# Fitting a nanobody to an HTH gntR-type protein

The surface this nanobody covers is largely helical, with small alanines lying among aromatic and charged side chains. It belongs to the target, an HTH gntR-type domain-containing protein. Every structure and binding change described here comes from computation, not from observation.

Target sequence: MSALDTALHGLRALIADGALRPGDRLPSEGELCERLGVSRGSLREAIRMLAALGVLDTRHGSGSYVSELRAADLIGSLSLTVGLLPMAGVLELTELRRVLEPHAAALAAARIDDETVEALDRVLDEIEATTDFEAQSRLDHEFHMAISGVAGNEALTSLIDVLRSRSRAYRISDPEDAAELKVHSDAGHRAILRGLAAADPVAASAAASAHVAYTEYWVRRYSGLED

Starting nanobody: QVQLQESGGGLVQAGGSLRLSCAASGRPFSIELMGWYRQAPGKERELVATIYSGGITYYADSVRGRFTIARDNAKNTVYLQMNSLNPEDTAVYYCNAFVQDLDTGRYGPYWGQGTQVTVSS

A model of the two together, with the target as the first chain:
């Protein structure tokens, strides 16, 4: 077992056993090195790895803390690696989105209030009015994340965010294809919102499923993975 | 492969009505949505109406209140009832279905050949 593995296992065990609780500040490096039987170099490397995994939160000038250890914190760390996926991997993520986003829309339809429906309506007005790709991508993400946020499951919201992050980078260069995608996307957004406004989980889910499936079609078409 | 068969176009006087239909057939498929587009001479193709598998409908602002889309799942057929037609509705109307091909698992749009609707003033 490497010194790094010993440090990782030891820190994980302190947290798992309850010796370090969510929000706790870590003991000094000297104390941890002594308790775990590892060098400072190995300990620092283990701390950086656990911070990247969302287990620890390193605060500027204040040391390291155990994170709140919410599912959302741990899931959110996946965004570091999802961006590395080749396009075949992006298609696999889109298949997961077809399961999760319709479910989030169904839950949102049961819970959404009129104020939020009106806010989403205004976001869609902005999407429809803009031609700037970056603005459209940001507003599109805002729309979908707001819906998943209403569903009330932070782990679900965090996972959808991660799954969407890679596909948001995708851009269609052909102007006619980009225009066709926008027409369908704008219509799909309105269909989802109508399901939400009607408090109809089945309708909202079906619209969200179609919307993600349409995204999958364009990703496959422009990725070169036609077969 | 999926085939779309359109019917119901023609010539009609302003204020009149037409009903378009489009039947989907072919090898096994799952239809996510069906709908109608139109293209007038010299203009871009525009979305007119769609109906989702869950029953939600969408209408372009230019036809809302005048056109009604409906779906007969038993026949895999979508209808567009067009009322209070005016000359600006003159266009080739295309049926569209967005489907999953069950043989390949892939999604894609399928288009009919188009049917001419002409509204005389």
């Amino acid at each position: 077992m490497s010194a790094l593995d010993t440090a990782l296992h030891g820190l994980r065990a302190l947290i798992a056993d309850g010796a370090l609780r969510p929000g706790d500040r870590l003991p000094s490096e000297g104390e941890l090195c002594e308790r775990l039987g590892v060098s400072r170099g190995s300990l620092r490397e283990a701390i950086r790895m656990l911070a990247a995994l969302g287990v620890l939160d390193t605060r500027h000038g204040s040391g390291s803390y155990v994170s709140e250890l919410r599912a959302a914190d741990l899931i959110g760390s996946l965004s570091l690696t999802v961006g590395l996926l080749p396009m075949a991997g992006v298609l696999e993520l889109t298949e997961l989105r077809r399961v999760l986003e319709p479910h989030a829309a169904a839950l949102a339809a049961a819970r959404i209030d009129d104020e939020t429906v009106e806010a989403l309506d205004r976001v869609l007005d902005e999407i429809e009015a803009t031609t700037d790709f970056e603005a459209q991508s940001r507003l599109d993400h805002e729309f979908h994340m707001a819906i998943s946020g209403v569903a009330g499951n932070e782990a679900l919201t965090s996972l959808i965010d991660v799954l969407r992050s890679r596909s948001r980078a995708y851009r269609i260069s052909d102007p006619e294809d980009a225009a066709e995608l926008k027409v369908h996307s704008d219509a799909g957004h309105r269909a989802i919102l109508r399901g939400l406004a009607a408090a109809d989980p089945v309708a909202a889910s079906a619209a969200a499923s179609a919307h993600v499936a349409y995204t999958e079609y364009w990703v496959r078409r422009y990725s070169g993975l036609e077969d | 492969q999926v085939q779309l068969q359109e019917s119901g176009g023609g010539l009609v006087q302003a204020g009149g009505s037409l009903r378009l239909s489009c039947a989907a057939s072919g090898r096994p498929f799952s239809i996510e949505l069906m709908g109608w587009y139109r293209q007038a001479p010299g203009k871009e193709r525009e979305l007119v109406a769609t109906i989702y598998s869950g029953g939600i409908t969408y209408y372009a602002d230019s036809v809302r209140g005048r056109f009604t889309i409906a779906r007969d799942n038993a026949k895999n057929t979508v209808y567009l009832q067009m009322n209070s037609l005016n000359p600006e509705d003159t266009a080739v109307y295309y049926c569209n279905a967005f489907v999953q091909d069950l043989d390949t698992g892939r999604y894609g749009p399928y288009w009919g050949q188009g049917t001419q609707v002409t509204v005389s003033s």

Residues are numbered sequentially along each chain, not by an antibody scheme. Arg98 and all residues numbered 180 or above belong to the target. The others, including every swapped residue, belong to the binder. Each mutant is built on the running best and compared with it, beginning with the starting nanobody.

## 1. I56F and Y107F

Ile56 in CDR2 rests on target Ala191, Arg194 and Ala203. Tyr107 in CDR3 hydrogen-bonds to target Arg98 and lies against it, Ala213 and Glu216. Suppose someone swaps in I56F and Y107F. Would that be an upgrade for binding?

Result: Yes, a predicted upgrade, and this mutant becomes the running best. Both phenylalanines keep their predecessors' packing partners, and binder Tyr52 gains contact with target Ala206. The hydrogen bond to Arg98 disappears, suggesting it is dispensable, though neither swap can be credited alone.

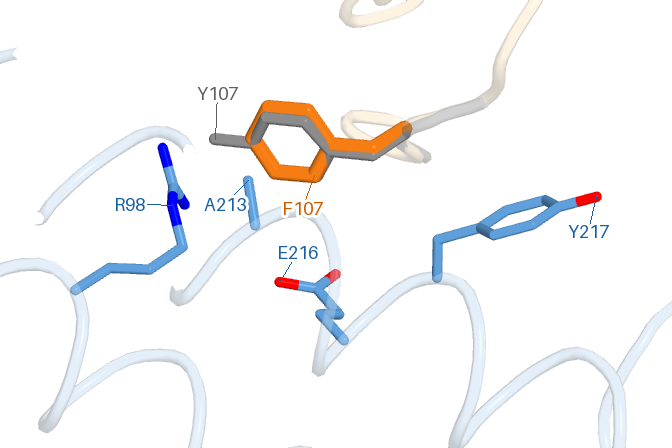
Y107F beside target Arg98, Ala213, Glu216 and Tyr217, with the old side chain gray, the new one orange and the target's residues blue. Only one of the repeated predictions is pictured each time, with dashes for its possible hydrogen bonds; a bond that most other predictions lack is treated as absent in the text.

## 2. Y58W, F98L and Q100L

Tyr58 in CDR2 lies on target Arg190, Ala191 and Arg194. In CDR3, Phe98 meets target Ala213, Tyr214 and Tyr217, while Gln100 grazes target Arg98. Do Y58W, F98L and Q100L make a better or a worse binder?

Result: A far worse binder, by prediction, so the running best stands. Trp58 trades the tyrosine's partners for Ala187, Leu98 loses Tyr217, and Leu100 finds no lasting contact. Binder Phe107 also loses Glu216. The combined loss of packing may explain the drop.

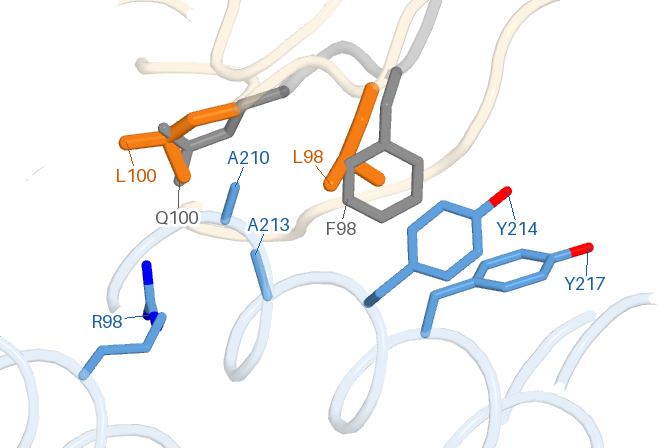
F98L and Q100L near target Arg98, Ala213, Tyr214 and Tyr217.

## 3. P28S, F56A and G108A

Pro28 in CDR1 has no stable target contact, Phe56 covers target Ala191, Arg194 and Ala203, and Gly108 in CDR3 brushes target Tyr217. Are P28S, F56A and G108A likely to harm binding?

Result: No, they are predicted to be beneficial, and all three carry forward. Ser28 stays clear of the target, Ala56 keeps only Ala191, and Ala108 still just brushes Tyr217. These contacts do not explain the gain, but they suggest that position 56 needs no bulk.

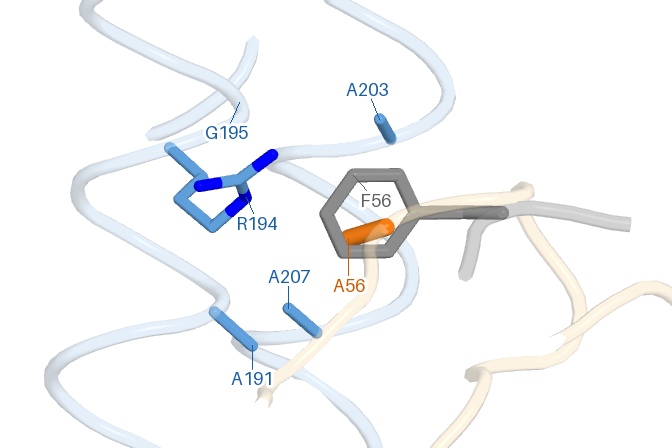
F56A facing target Ala191, Arg194 and Ala203.

## 4. A56N, Y58F and F107I

Ala56 touches target Ala191, Tyr58 now rests on Ala187 and Arg190, and Phe107 covers Arg98, Ala213 and Glu216. Would swapping in A56N, Y58F and F107I be an upgrade?

Result: No, a large predicted downgrade, and the mutant is dropped. Its placement on the target is too uncertain to read contacts from. Branched isoleucine may be a poor substitute for a flat ring, but the other swaps could also be responsible.

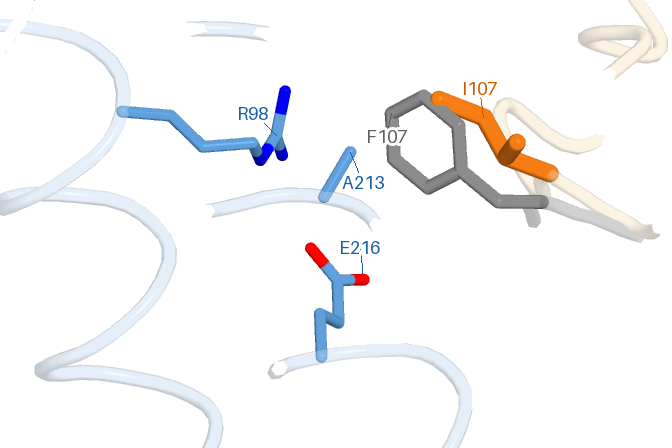
F107I near target Arg98, Ala213 and Glu216, with the mutant overlaid on the earlier design's pose.

## 5. L33T, Y52E and F107Y

Leu33 in CDR1 leans on target Tyr214, Tyr52 in CDR2 covers Ala191 and Ala210, and Phe107 sits on Arg98, Ala213 and Glu216. Is the binder better or worse with L33T, Y52E and F107Y?

Result: Much worse in the prediction, leaving the running best unchanged. Thr33 and Glu52 only skim the target, while Tyr107 regains the Arg98 hydrogen bond but loses Glu216. Alanines offer a carboxylate no polar partner, so Glu52 is a plausible contributor.

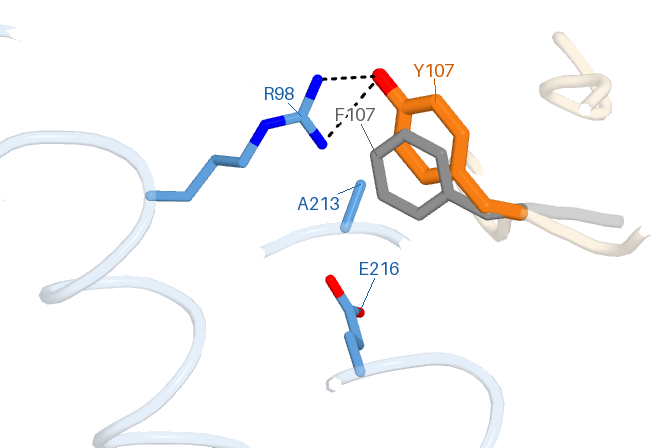
F107Y alongside target Arg98, Ala213 and Glu216.

## 6. Y58M, R106K and F107E

Tyr58 contacts target Ala187 and Arg190. Arg106 in CDR3 lies against target Arg220 despite their like charges, and Phe107 covers Arg98, Ala213 and Glu216. Are Y58M, R106K and F107E likely to be harmful?

Result: Yes, they are predicted to be very harmful, and none is kept. No reliable binding arrangement emerges. Losing both aromatic rings and bringing an acid toward target Glu216 are possible causes.

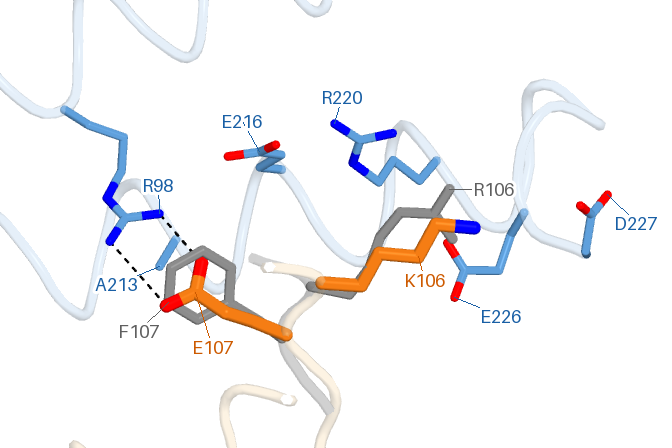
F107E and R106K near target Arg98, Ala213, Glu216 and Arg220.

## 7. Y58N and F107P

Tyr58 again starts on target Ala187 and Arg190, and Phe107 on Arg98, Ala213 and Glu216. Suppose someone introduces Y58N and F107P. Is that an upgrade?

Result: No, the computed downgrade is large, and the running best holds. Asn58 makes only glancing contact, and Pro107 loses Arg98. New hydrogen bonds, from binder Glu32 to target Ser209 and binder Gln100 to target Arg98, apparently cannot make up for the missing rings.

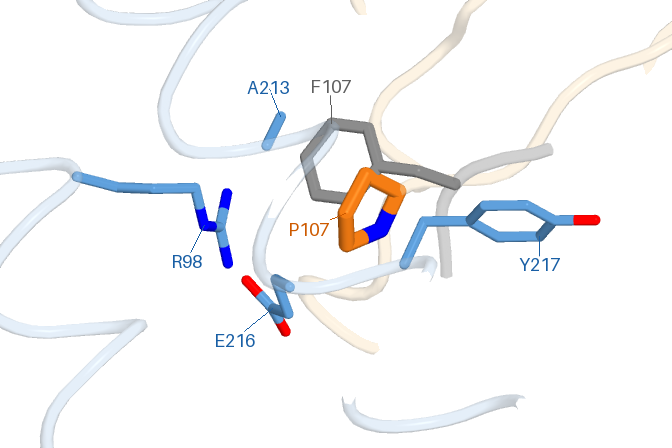
F107P beside target Arg98, Ala213, Glu216 and Tyr217.

## 8. L33S, G54L and P109E

Leu33 rests on target Tyr214, Gly54 in CDR2 grazes Val202, Ala203 and Ala206, and Pro109 in CDR3 lies against Tyr217. Would you expect a better or a worse binder from L33S, G54L and P109E?

Result: A worse binder is predicted, so the swaps are discarded. Leu54 settles onto Val202 and Ala206, but Ser33 loses hold of the target. Glu109 keeps Tyr217 and hydrogen-bonds to His184, yet comes close to target Glu180. Repulsion there and the lost leucine packing may outweigh the gains.

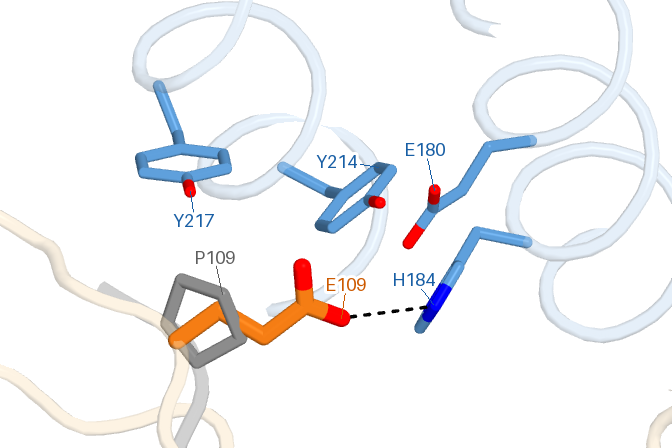
P109E among target Glu180, His184, Tyr214 and Tyr217.

## 9. Y58N and A108G

Tyr58 lies on target Ala187 and Arg190, while Ala108 lightly touches Tyr217. Are Y58N and A108G likely to hurt binding?

Result: Yes, they are predicted to hurt, and the running best stays. Asn58 merely skims Ala187, Arg190 and Arg194, and binder Ala56 loses Ala191. Gly108 still brushes Tyr217. Asparagine probably covers too little surface, although glycine may also loosen CDR3.

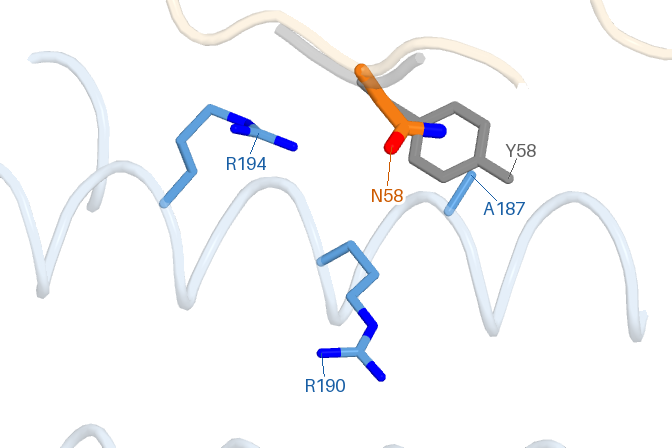
Y58N facing target Ala187, Arg190 and Arg194.

## 10. F98R, G105E and R106K

Within CDR3, Phe98 meets target Ala213, Tyr214 and Tyr217, Gly105 grazes Glu216, and Arg106 lies against Arg220. Would F98R, G105E and R106K be an upgrade?

Result: No, a steep predicted downgrade, and the mutant is set aside. The model cannot place it with confidence. A charge in the largely nonpolar site at binder position 98 could be costly, as could an acid near target Glu216.

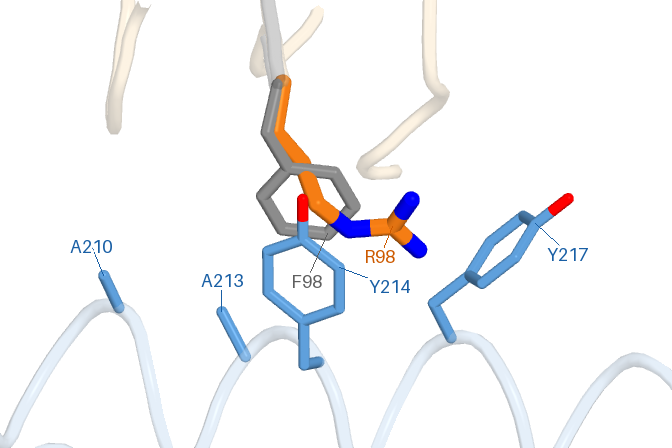
F98R near target Ala210, Ala213, Tyr214 and Tyr217, with the mutant overlaid on the earlier design's pose.

## 11. N96Q, F98L and G105K

Asn96 in CDR3 only just reaches target His184 and Tyr214. Phe98 rests on Ala213, Tyr214 and Tyr217, and Gly105 grazes Glu216. Do N96Q, F98L and G105K give a better or a worse binder?

Result: A better binder, by prediction, and the new running best. Gln96 hydrogen-bonds to His184 and Tyr214, Leu98 sits on Ala210 and Tyr214, and Lys105 only grazes Glu216. Binder framework residues Tyr37 and Leu47 gain contact with target Ala187. Glutamine's extra reach plausibly helps, though it is not tested alone. F98L also appears in mutant 2, so its value may depend on the accompanying swaps.

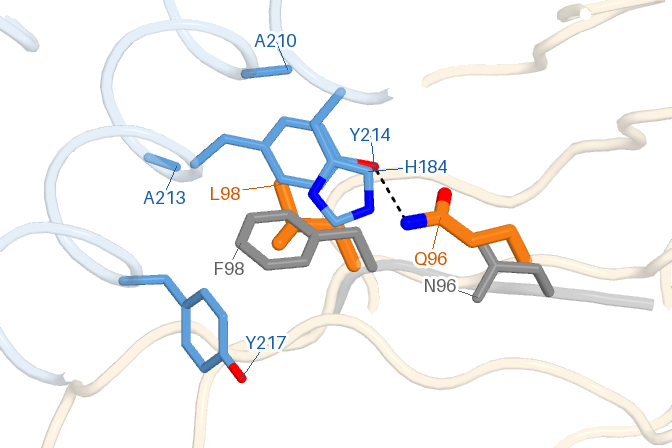
F98L and N96Q beside target His184, Ala210, Tyr214 and Tyr217.

## 12. L33M and Y58E

In this running best, Leu33 brushes target Ala210 and Tyr214, and Tyr58 lies on Ala191 and Arg194. Are L33M and Y58E likely to be harmful?

Result: Yes, harm is predicted, and neither carries forward. Met33 packs against Tyr214, while Glu58 rests on Arg190 and forms a salt bridge with Arg194. However, binder Tyr37 and Leu47 lose Ala187, and Pro109 loses His184. An exposed salt bridge competes with water and may not repay the lost packing.

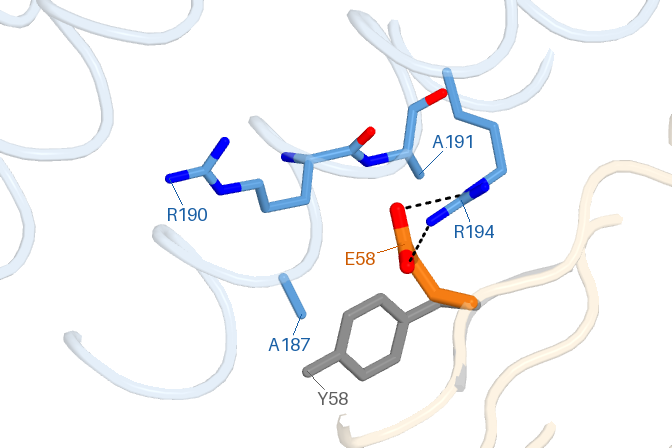
Y58E near target Ala187, Arg190, Ala191 and Arg194, with the earlier binder overlaid on the new pose.

## 13. Q96I, K105N and A108R

Gln96 hydrogen-bonds to target His184 and Tyr214, Lys105 grazes Glu216, and Ala108 now rests on Tyr217. Suppose someone swaps in Q96I, K105N and A108R. Would binding be upgraded?

Result: No, the prediction is a large downgrade, so the running best remains. Ile96 cannot make glutamine's side-chain hydrogen bonds, and Asn105 only brushes Glu216. Arg108 exchanges Tyr217 for a salt bridge with Glu226, in a loop at the target's end. That peripheral pairing seems a poor trade for the contacts surrendered.

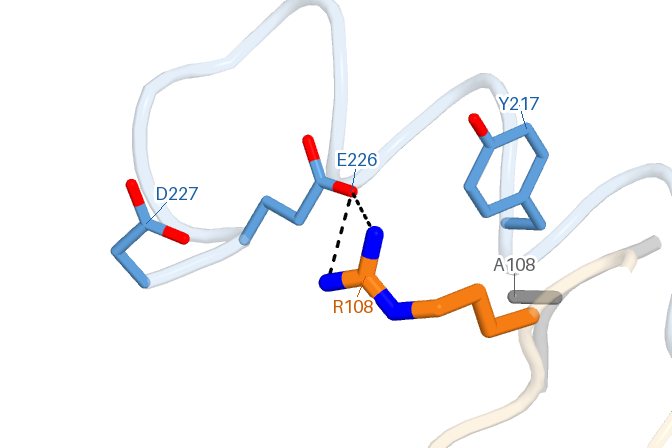
A108R near target Tyr217, Glu226 and Asp227.

## 14. L98F, R106L and F107Y

Leu98 sits on target Ala210 and Tyr214, Arg106 on Arg220, and Phe107 on Arg98, Ala213 and Glu216. Do L98F, R106L and F107Y make the binder better or worse?

Result: Worse, according to the prediction, and the swaps are dropped. Phe98 returns to Ala213, Tyr214 and Tyr217, and Leu106 keeps Arg220 without the like charge. Tyr107 hydrogen-bonds to target Arg98 but again loses Glu216. Binder Tyr37 and Leu47 lose Ala187, hinting at a shift that may cancel the local gains.

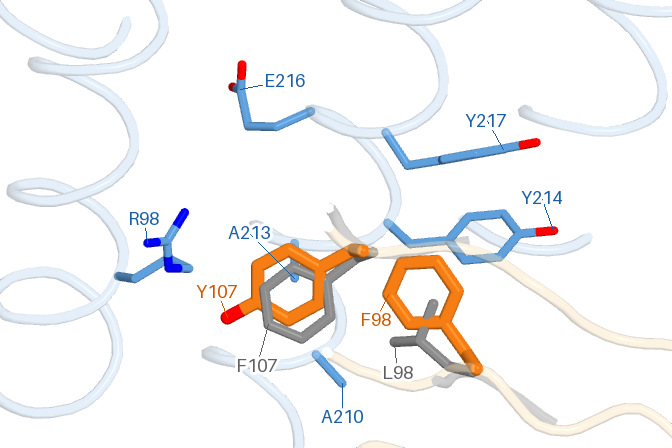
F107Y and L98F among target Arg98, Ala213, Tyr214, Glu216 and Tyr217.

## What this target wants from a binder

The overall best is mutant 11, which differs from the start by P28S, I56A, N96Q, F98L, G105K, Y107F and G108A. It is predicted to bind far better than the starting nanobody, with a confidently modelled interface.

Final nanobody: QVQLQESGGGLVQAGGSLRLSCAASGRSFSIELMGWYRQAPGKERELVATIYSGGATYYADSVRGRFTIARDNAKNTVYLQMNSLNPEDTAVYYCQALVQDLDTKRFAPYWGQGTQVTVSS

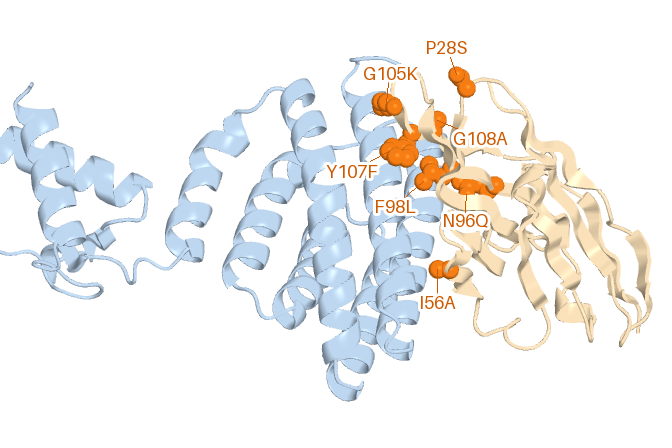
The whole final complex, with the target pale blue, the binder pale orange and side chains that differ from the start as orange spheres.

Because the swaps come in groups, preferences at single positions are inferences. The predictions favor covering the target's alanine-rich helices with nonpolar and aromatic side chains. Binder Tyr52 lies over Ala206, Ala207 and Ala210, Tyr58 over Ala191 and Arg194, and framework Tyr37 and Leu47 over Ala187. Every mutant that replaces Tyr58 fares worse, whereas alanine suffices at position 56.

In CDR3, the predictions favor Phe107 against target Arg98, Ala213 and Glu216, a hydrophobic residue such as leucine at 98 against Tyr214, and compact Ala108 and Pro109 against Tyr217. They also favor Gln96 reaching target His184 and Tyr214. Further hydrogen bonds join binder Glu32 to target Ser209 and binder Trp111 to target Glu180.

The predictions argue against charges at binder positions 52 and 98, acids near target Glu180 or Glu216, small polar residues at 33, and giving up the rings at 58 or 107. On this surface, a new salt bridge or hydrogen bond is not expected to pay when it costs established packing.